The target is a 4Fe-4S binding protein from the Terrabacteria group.

Target sequence: MSASISDACITCGACVWECPNGAIVPGDPRPVVTAGRCTECYGFFGESQCVVVCPANAIDIALEPVEELAHRFSGLYPGRAPQDTWIWRRTAPAEPG

Starting antibody Fv, with the heavy chain (HC) and light chain (LC) each numbered sequentially: VH: QVQLVQSGAEVKKPGASVKVSCKASGYTFTDHAINWVRQAPGQGLEWIGVIRVFSGYPWLDQKFKDRVTITVDKSTSTAYMELSSLRSEDTAVYYCARGLIMYRAFAYWGQGTLVTVSS VL: EIVLTQSPATLSLSPGERATLSCRASESIDDEYGTELNWFQQKPGQPPKLLIHATSTLASGVPSRFSGSGSGTDFTLTISSLEPEDFAVYFCQQTGPHSSTFGGGTKVEIK

Predicted structure:
Amino acid sequence: MSASISDACITCGACVWECPNGAIVPGDPRPVVTAGRCTECYGFFGESQCVVVCPANAIDIALEPVEELAHRFSGLYPGRAPQDTWIWRRTAPAEPG
Amino acid sequence: QVQLVQSGAEVKKPGASVKVSCKASGYTFTDHAINWVRQAPGQGLEWIGVIRVFSGYPWLDQKFKDRVTITVDKSTSTAYMELSSLRSEDTAVYYCARGLIMYRAFAYWGQGTLVTVSS
Amino acid sequence: EIVLTQSPATLSLSPGERATLSCRASESIDDEYGTELNWFQQKPGQPPKLLIHATSTLASGVPSRFSGSGSGTDFTLTISSLEPEDFAVYFCQQTGPHSSTFGGGTKVEIK
Repeated sequence: MSASISDACITCGACVWECPNGAIVPGDPRPVVTAGRCTECYGFFGESQCVVVCPANAIDIALEPVEELAHRFSGLYPGRAPQDTWIWRRTAPAEPG
Repeated sequence: QVQLVQSGAEVKKPGASVKVSCKASGYTFTDHAINWVRQAPGQGLEWIGVIRVFSGYPWLDQKFKDRVTITVDKSTSTAYMELSSLRSEDTAVYYCARGLIMYRAFAYWGQGTLVTVSS
Repeated sequence: EIVLTQSPATLSLSPGERATLSCRASESIDDEYGTELNWFQQKPGQPPKLLIHATSTLASGVPSRFSGSGSGTDFTLTISSLEPEDFAVYFCQQTGPHSSTFGGGTKVEIK
């Protein structure tokens, strides 16, 4: 499961539209991530857009190996070059404590 | 109440460009995407593309990839669609549209902007 | 690209009659990947109005005489008893995360 949505979700729908893979779909009681389509934004952005846009901080990312995400990307988009792969997770989170 | 208000009608010559605006109100602009659709006189609807407002990331129909630029200005809650190298067959009403909460169906439409391309 | 073919092109009926409009997709519509099949009404000089989304879900404020059904490649919009305001053009639409297409439309006109 590349990403998951917790019960902190307020069902605003922002993540559904911001997901570049269309991996987040309607669900009960909250949106559901289609694991086969989620690349954690590999090939599109340097960080997961659903996390960035979520006002309730309800989304957790599994942090799958990049090789698995790249394989998934190529399966979803045959012949398409991934974008911004050279910056993927290069900016490590600050170590705040 | 959700409202999408578009810029006024345009008359253009072939080879020119047009930029149509779509000002959103009544909701949090960055929570939703904006779609662009056109309709030539007496014809059906043709999807042009979508922009994910928060990221600013567009996805365009292949037919328009080389001629269309879709952008947003978050500070004014306004989306823009620019079509270049205009031809007479680009004469159409251009609409912006927003989806339902949690779904992709286009529930809210702008009033439309007529673009006429004539020599 | 998913092509939507609507039939008939024109449906001539009287008020009170049942209207059945068909939309056939060139590929199966798989809502597991977030692709939706929707129905719109359009009158001259107006933008489209959403009637049905996700195959069968009635949009807010739409009368219950409208209903949608279907799966896979075959979808239907039904108007159980036509009212005068229902004479218009109807479009089906598929909308996925990366694309959207519309059918060519069915004109429902007064006989």

All structures and binding outcomes described here are computed predictions, not measurements.

The first mutant changes HC aspartate 31 to tyrosine, and the predicted verdict is a gain over its parent, the starting design. In CDR-H1, Asp31 rests against target Ala14 alone, whereas the tyrosine ring also reaches Cys12 and Pro55. Two hydrogen bonds are lost elsewhere, from HC Arg52 to the backbone of target Cys19 and from the HC Val53 backbone to target Glu18. The benefit may come from covering this largely nonpolar patch, or simply from removing a charge beside it. This mutant becomes the parent.

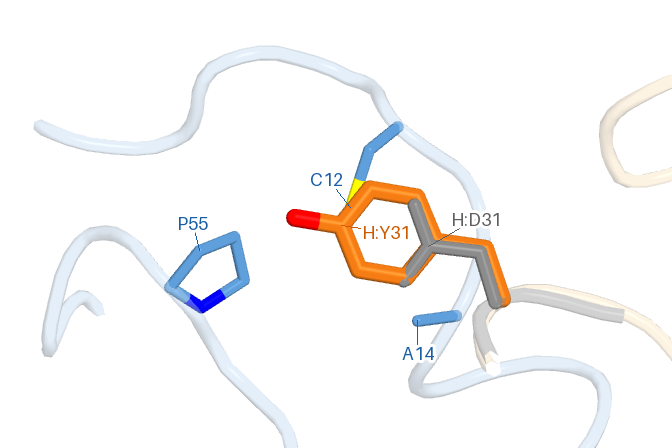
HC aspartate 31 to tyrosine beside target Cys12, Ala14 and Pro55, with the old side chain in gray, the new one in orange and target residues in blue. In every panel, a dashed line is a polar contact in that particular model; the description keeps to bonds found in a majority of the models.

With HC serine 55 to lysine and HC leucine 100 to isoleucine, predicted affinity trails the parent's by a wide margin. Ser55, in CDR-H2, hydrogen-bonds to target Glu18 through both backbone and side chain and lies against Phe45, while Leu100, in CDR-H3, only grazes Trp17. The mutant cannot be placed reliably on the target, so its contacts are unknown. A long lysine may not fit where serine does, although the two mutations cannot be judged separately. Both are dropped.

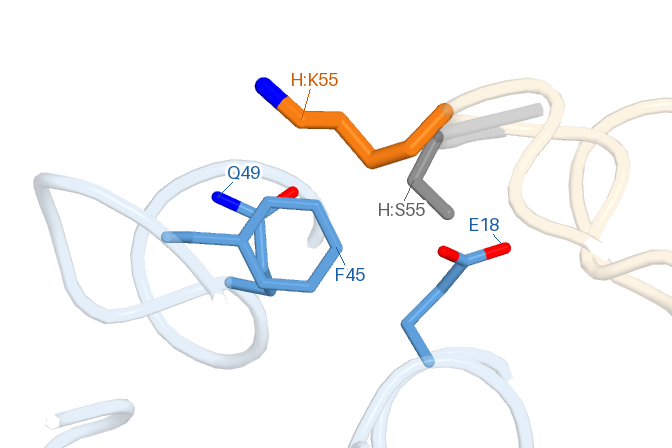
HC serine 55 to lysine, overlaid on the parent's pose, with target Glu18, Phe45 and Gln49.

Following HC alanine 33 to proline, the target is expected to be bound less well than by the parent. Both residues sit against target Trp17, so the contacts do not explain the loss. Proline lacks an amide hydrogen and restricts the backbone, which may strain this end of CDR-H1. Alanine stays.

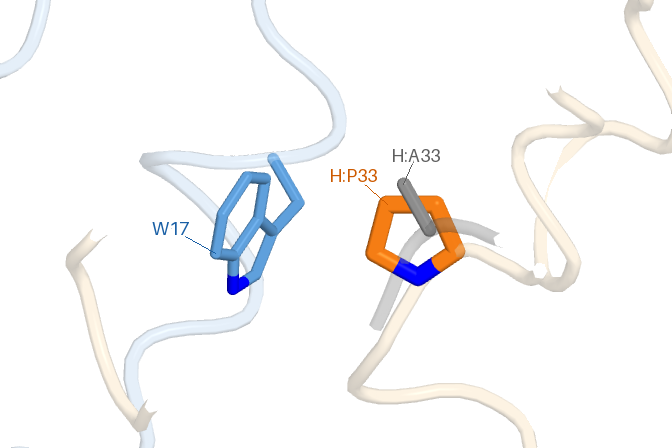
HC alanine 33 to proline next to target Trp17.

The mutant carrying HC leucine 100 to methionine is modelled as about equivalent to the parent in binding. Like leucine, methionine only brushes target Trp17. One nonpolar side chain can plausibly stand in for another where so little of it meets the target. The parent is unchanged.

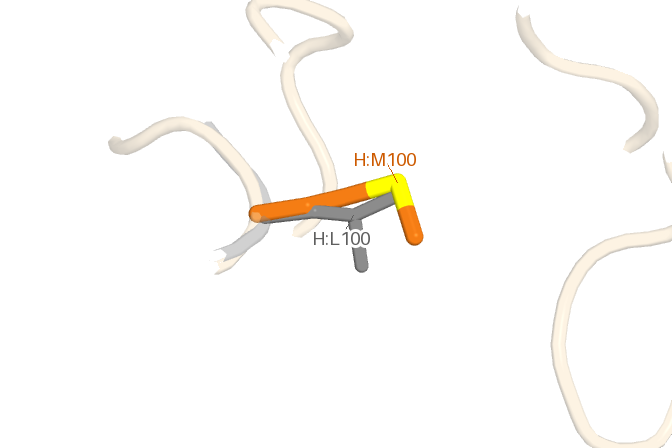
HC leucine 100 to methionine, with no target residue near enough to be drawn.

With HC phenylalanine 54 to leucine and LC tyrosine 33 to threonine, predicted recognition of the target is poorer than in the parent. Leu54 keeps the backbone hydrogen bond to target Glu18 and still lies against Glu18, Val52 and Val53. In CDR-L1, Thr33 retains the tyrosine's contact with target Arg37 but not with Thr34. HC Arg52 regains its bond to the target Cys19 backbone. Both mutations replace a ring with something smaller, so thinner packing at either site could be responsible. Neither is kept.

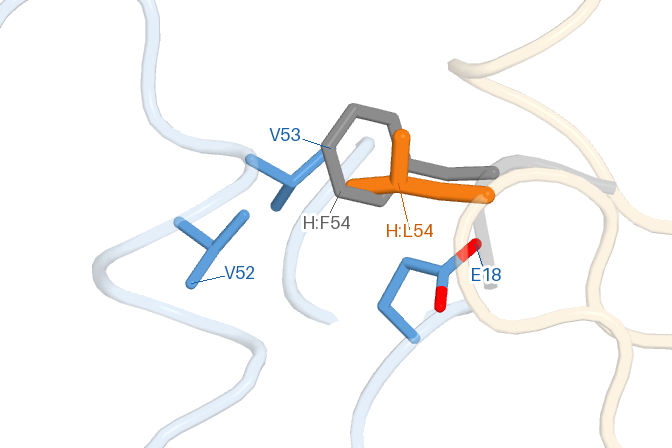
HC phenylalanine 54 to leucine among target Glu18, Val52 and Val53.

Applied together to the parent, HC glycine 99 to asparagine and LC glutamate 32 to leucine are predicted to be roughly binding-neutral. Asn99 settles against target Trp17, which glycine scarcely reaches, while Leu32 gives up a backbone hydrogen bond to target Thr34 and finds no lasting contact. Its neighbor LC Tyr33 gains hydrogen bonds to the backbone of target Gly22 and Ala23, along with contact with Val25. These changes may cancel, or each may matter little. The parent stands.

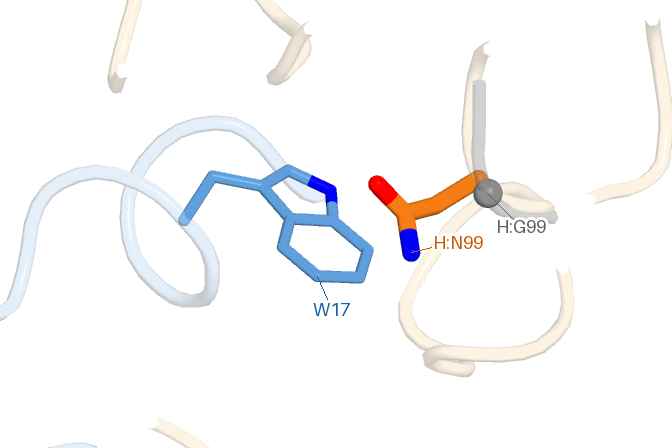
HC glycine 99 to asparagine next to target Trp17.

For HC tryptophan 59 to histidine, the predicted verdict is a loss. Trp59, in CDR-H2, lies against target Phe44 and Arg80, whereas histidine holds no consistent contact with the target. A broad indole makes a good partner for both an aromatic ring and an arginine side chain, and the smaller, more polar imidazole probably cannot span the two. Tryptophan is retained.

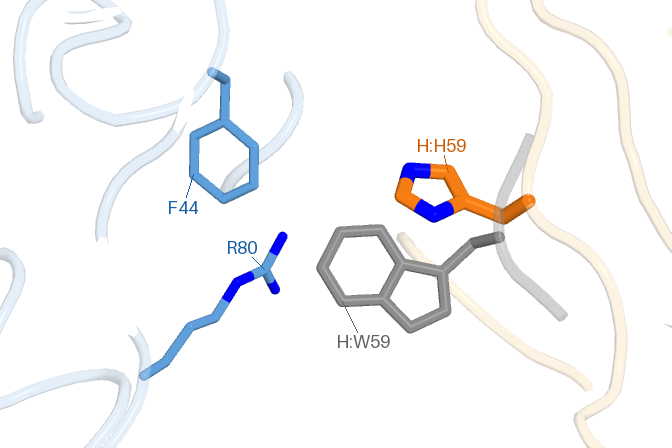
HC tryptophan 59 to histidine with target Phe44 and Arg80.

The predicted affinity conferred by HC phenylalanine 54 to leucine, HC serine 55 to leucine and LC proline 97 to isoleucine falls far below the parent's. Positions 54 and 55 lose all their hydrogen bonds to target Glu18, leaving Leu54 against only Val53 and Leu55 against only Val52. In CDR-L3, Ile97 touches target Pro20 and Gly22, where proline touches Asn21 and Gly22. HC Trp59 also loses target Phe44, and LC His98 loses its bond to the target Pro20 backbone. Release of Glu18 is a likely contributor, since leucine has no hydroxyl to offer a carboxylate, but the damage is widespread. All three mutations are discarded.

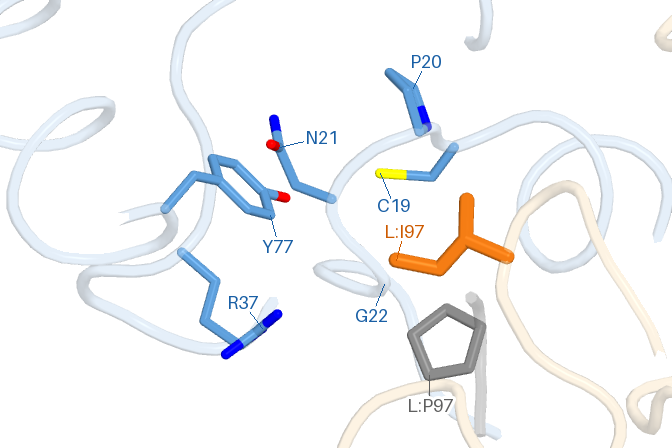
LC proline 97 to isoleucine with target Cys19, Pro20, Asn21, Gly22, Arg37 and Tyr77.

Following HC valine 53 to isoleucine, HC isoleucine 101 to phenylalanine and HC arginine 104 to tyrosine, the target is expected to be bound worse than by the parent. Position 53 remains in slight contact with target Glu18. Phe101 presses on target Thr11 and Cys12, which isoleucine only skims, while HC Met102 loses Thr11. Tyr104 lies against target Val16 and Trp17 but lacks the arginine's hydrogen bond to the Val16 backbone, and LC His98 adds contact with target Pro20. The extra packing may not repay the loss of the arginine, though no single cause is isolated. The parent is kept.

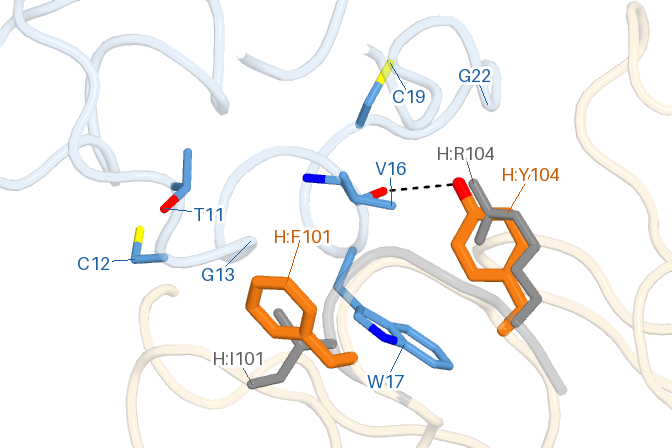
HC arginine 104 to tyrosine and isoleucine 101 to phenylalanine, with target Thr11, Cys12, Gly13, Val16, Trp17, Cys19 and Gly22.

The mutant with HC tyrosine 31 to alanine and LC glycine 34 to glutamate is modelled as binding about as well as the parent. Ala31 gives up the ring's packing on target Cys12, Ala14 and Pro55, and only brushes Gly13, Ala14 and Trp17. Glu34, like glycine, grazes target Val25, and it also comes just within reach of Arg37. A weak attraction to that arginine might offset the missing ring, or the earlier gain at position 31 may owe much to removing aspartate. Tyr31 and Gly34 remain.

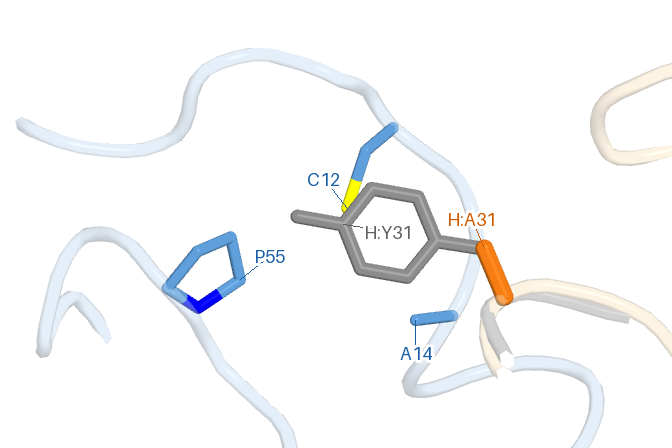
HC tyrosine 31 to alanine beside target Cys12, Ala14 and Pro55.

With HC glycine 99 to asparagine and LC tyrosine 33 to leucine, predicted recognition is about equal to the parent's. Asn99 again meets target Trp17, and the HC Val53 backbone recovers its bond to target Glu18. Leu33 exchanges the tyrosine's packing on target Thr34 and Arg37 for glancing contacts with those residues, Gly22 and Val25. The LC ring thus appears dispensable, at least in this combination. Neither mutation is carried forward.

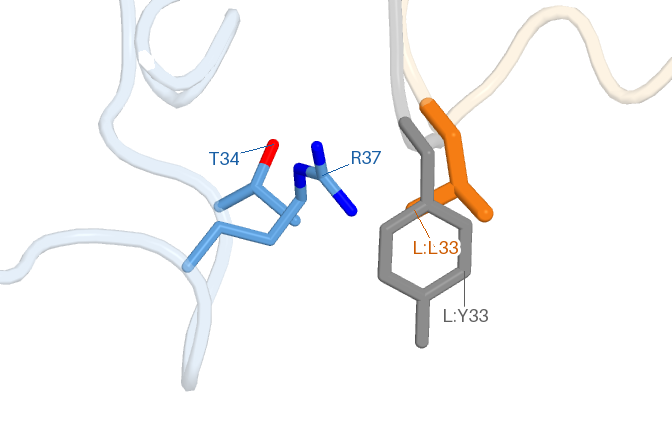
LC tyrosine 33 to leucine with target Thr34 and Arg37.

Applied to the parent, HC phenylalanine 54 to tyrosine and LC glutamate 36 to tyrosine are predicted to favor binding. Tyr54 preserves the backbone bond to target Glu18 and the packing on Glu18, Val52 and Val53. LC Tyr36 lightly touches target Val25 and Pro26, where glutamate has no stable contact. The bonds from HC Arg52 to the target Cys19 backbone and from the HC Val53 backbone to Glu18 both return. A better-seated CDR-H2, or an uncharged ring near a nonpolar target loop, could account for the gain. The double mutant becomes the parent.

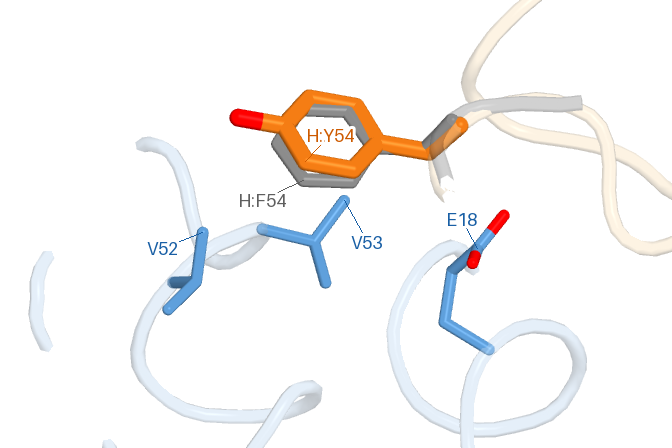
HC phenylalanine 54 to tyrosine among target Glu18, Val52 and Val53.

For HC histidine 32 to isoleucine, HC isoleucine 101 to threonine and LC histidine 98 to asparagine, the predicted verdict is a gain. Ile32 packs against target Trp17, which histidine hardly touches, although HC Arg52 loses its own packing there. Thr101 turns faint contacts with target Thr11, Cys12 and Gly13 into firm contact with Cys12 and a hydrogen bond from its backbone to Trp17. Asn98 keeps the bond to the target Pro20 backbone but sheds contact with Asn21 and Tyr77. A closer fit around Trp17 is a reasonable explanation, though the credit cannot be divided. All three mutations pass into the new parent.

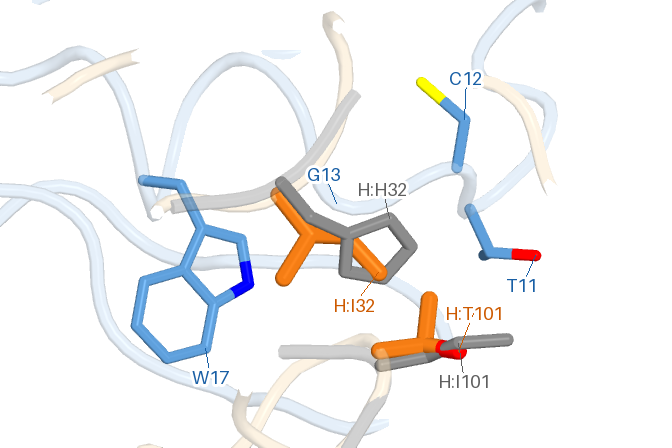
HC isoleucine 101 to threonine and histidine 32 to isoleucine, with target Thr11, Cys12, Gly13 and Trp17.

The predicted affinity conferred by HC serine 55 to arginine trails that of the parent. Arginine still lies against target Phe45 but forfeits both the backbone and side-chain hydrogen bonds to Glu18, despite carrying the opposite charge. Together with the lysine and leucine mutants, this suggests that the site needs a short hydrogen-bonding side chain that lets the backbone approach closely. Serine stays.

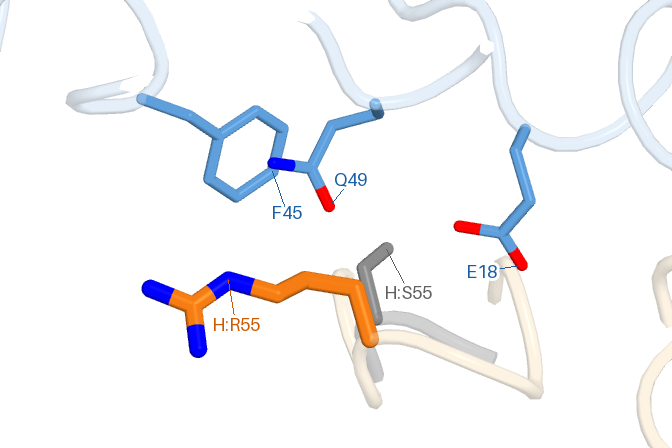
HC serine 55 to arginine with target Glu18, Phe45 and Gln49.

Following HC arginine 104 to leucine, the target is expected to be bound more weakly than by the parent. Both side chains rest on target Trp17, and the only contact lost is between LC Tyr33 and target Arg37, so the contacts explain little. A cation beside the indole may provide an attraction that neither leucine nor the earlier tyrosine can supply. Arginine is retained.

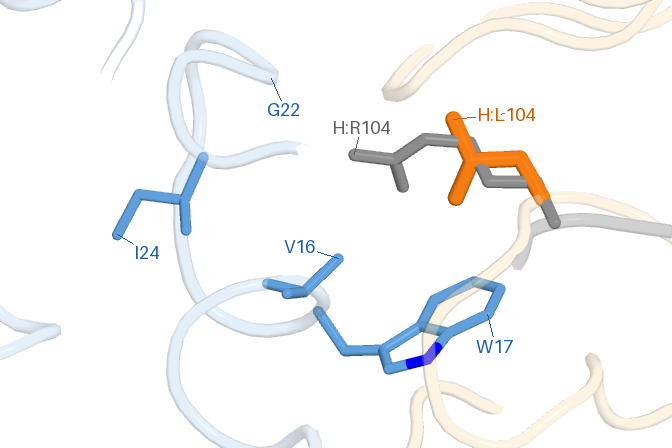
HC arginine 104 to leucine with target Val16, Trp17, Gly22 and Ile24.

The best design overall is therefore the current parent, which has a confidently modelled interface and is predicted to bind far better than the starting antibody. It carries HC Tyr31, Ile32, Tyr54 and Thr101, together with LC Tyr36 and Asn98.

Final sequence: VH: QVQLVQSGAEVKKPGASVKVSCKASGYTFTYIAINWVRQAPGQGLEWIGVIRVYSGYPWLDQKFKDRVTITVDKSTSTAYMELSSLRSEDTAVYYCARGLTMYRAFAYWGQGTLVTVSS VL: EIVLTQSPATLSLSPGERATLSCRASESIDDEYGTYLNWFQQKPGQPPKLLIHATSTLASGVPSRFSGSGSGTDFTLTISSLEPEDFAVYFCQQTGPNSSTFGGGTKVEIK

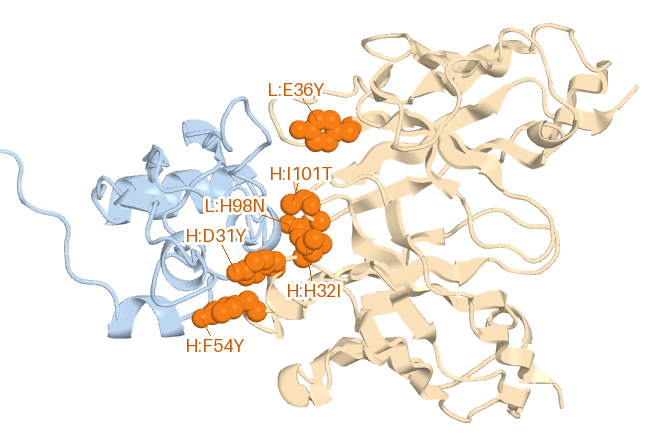
The whole final complex, with the target in pale blue, the antibody in pale orange and side chains that differ from the start as orange spheres.

The predictions favor a binder centered on the target's helical Trp17 and Glu18. Around Trp17 they favor alanine over proline at HC 33 and arginine over leucine at HC 104, with HC Ile32 and Thr101 supported as part of a group. Glu18 is held by CDR-H2, through the backbone of HC 53 to 55 and the small hydroxyl side chain of Ser55, while HC Arg52 bonds to the nearby target backbone. Aromatic residues flank this anchor: HC 54 on target Val52 and Val53, HC Tyr57 on Phe44 and Phe45, and HC Trp59 on Phe44, Tyr77 and Arg80. At HC 31, beside target Cys12 and Ala14, tyrosine is preferred to aspartate, although the ring may not be essential.

The LC adds contacts at the edge, including a hydrogen bond from position 98 to the target Pro20 backbone, and several changes in CDR-L1 and at HC 99 and 100 appear to be tolerated. The predictions argue against long or bulky side chains at HC 55, a smaller ring at HC 59, proline at HC 33 and removal of the arginine at HC 104.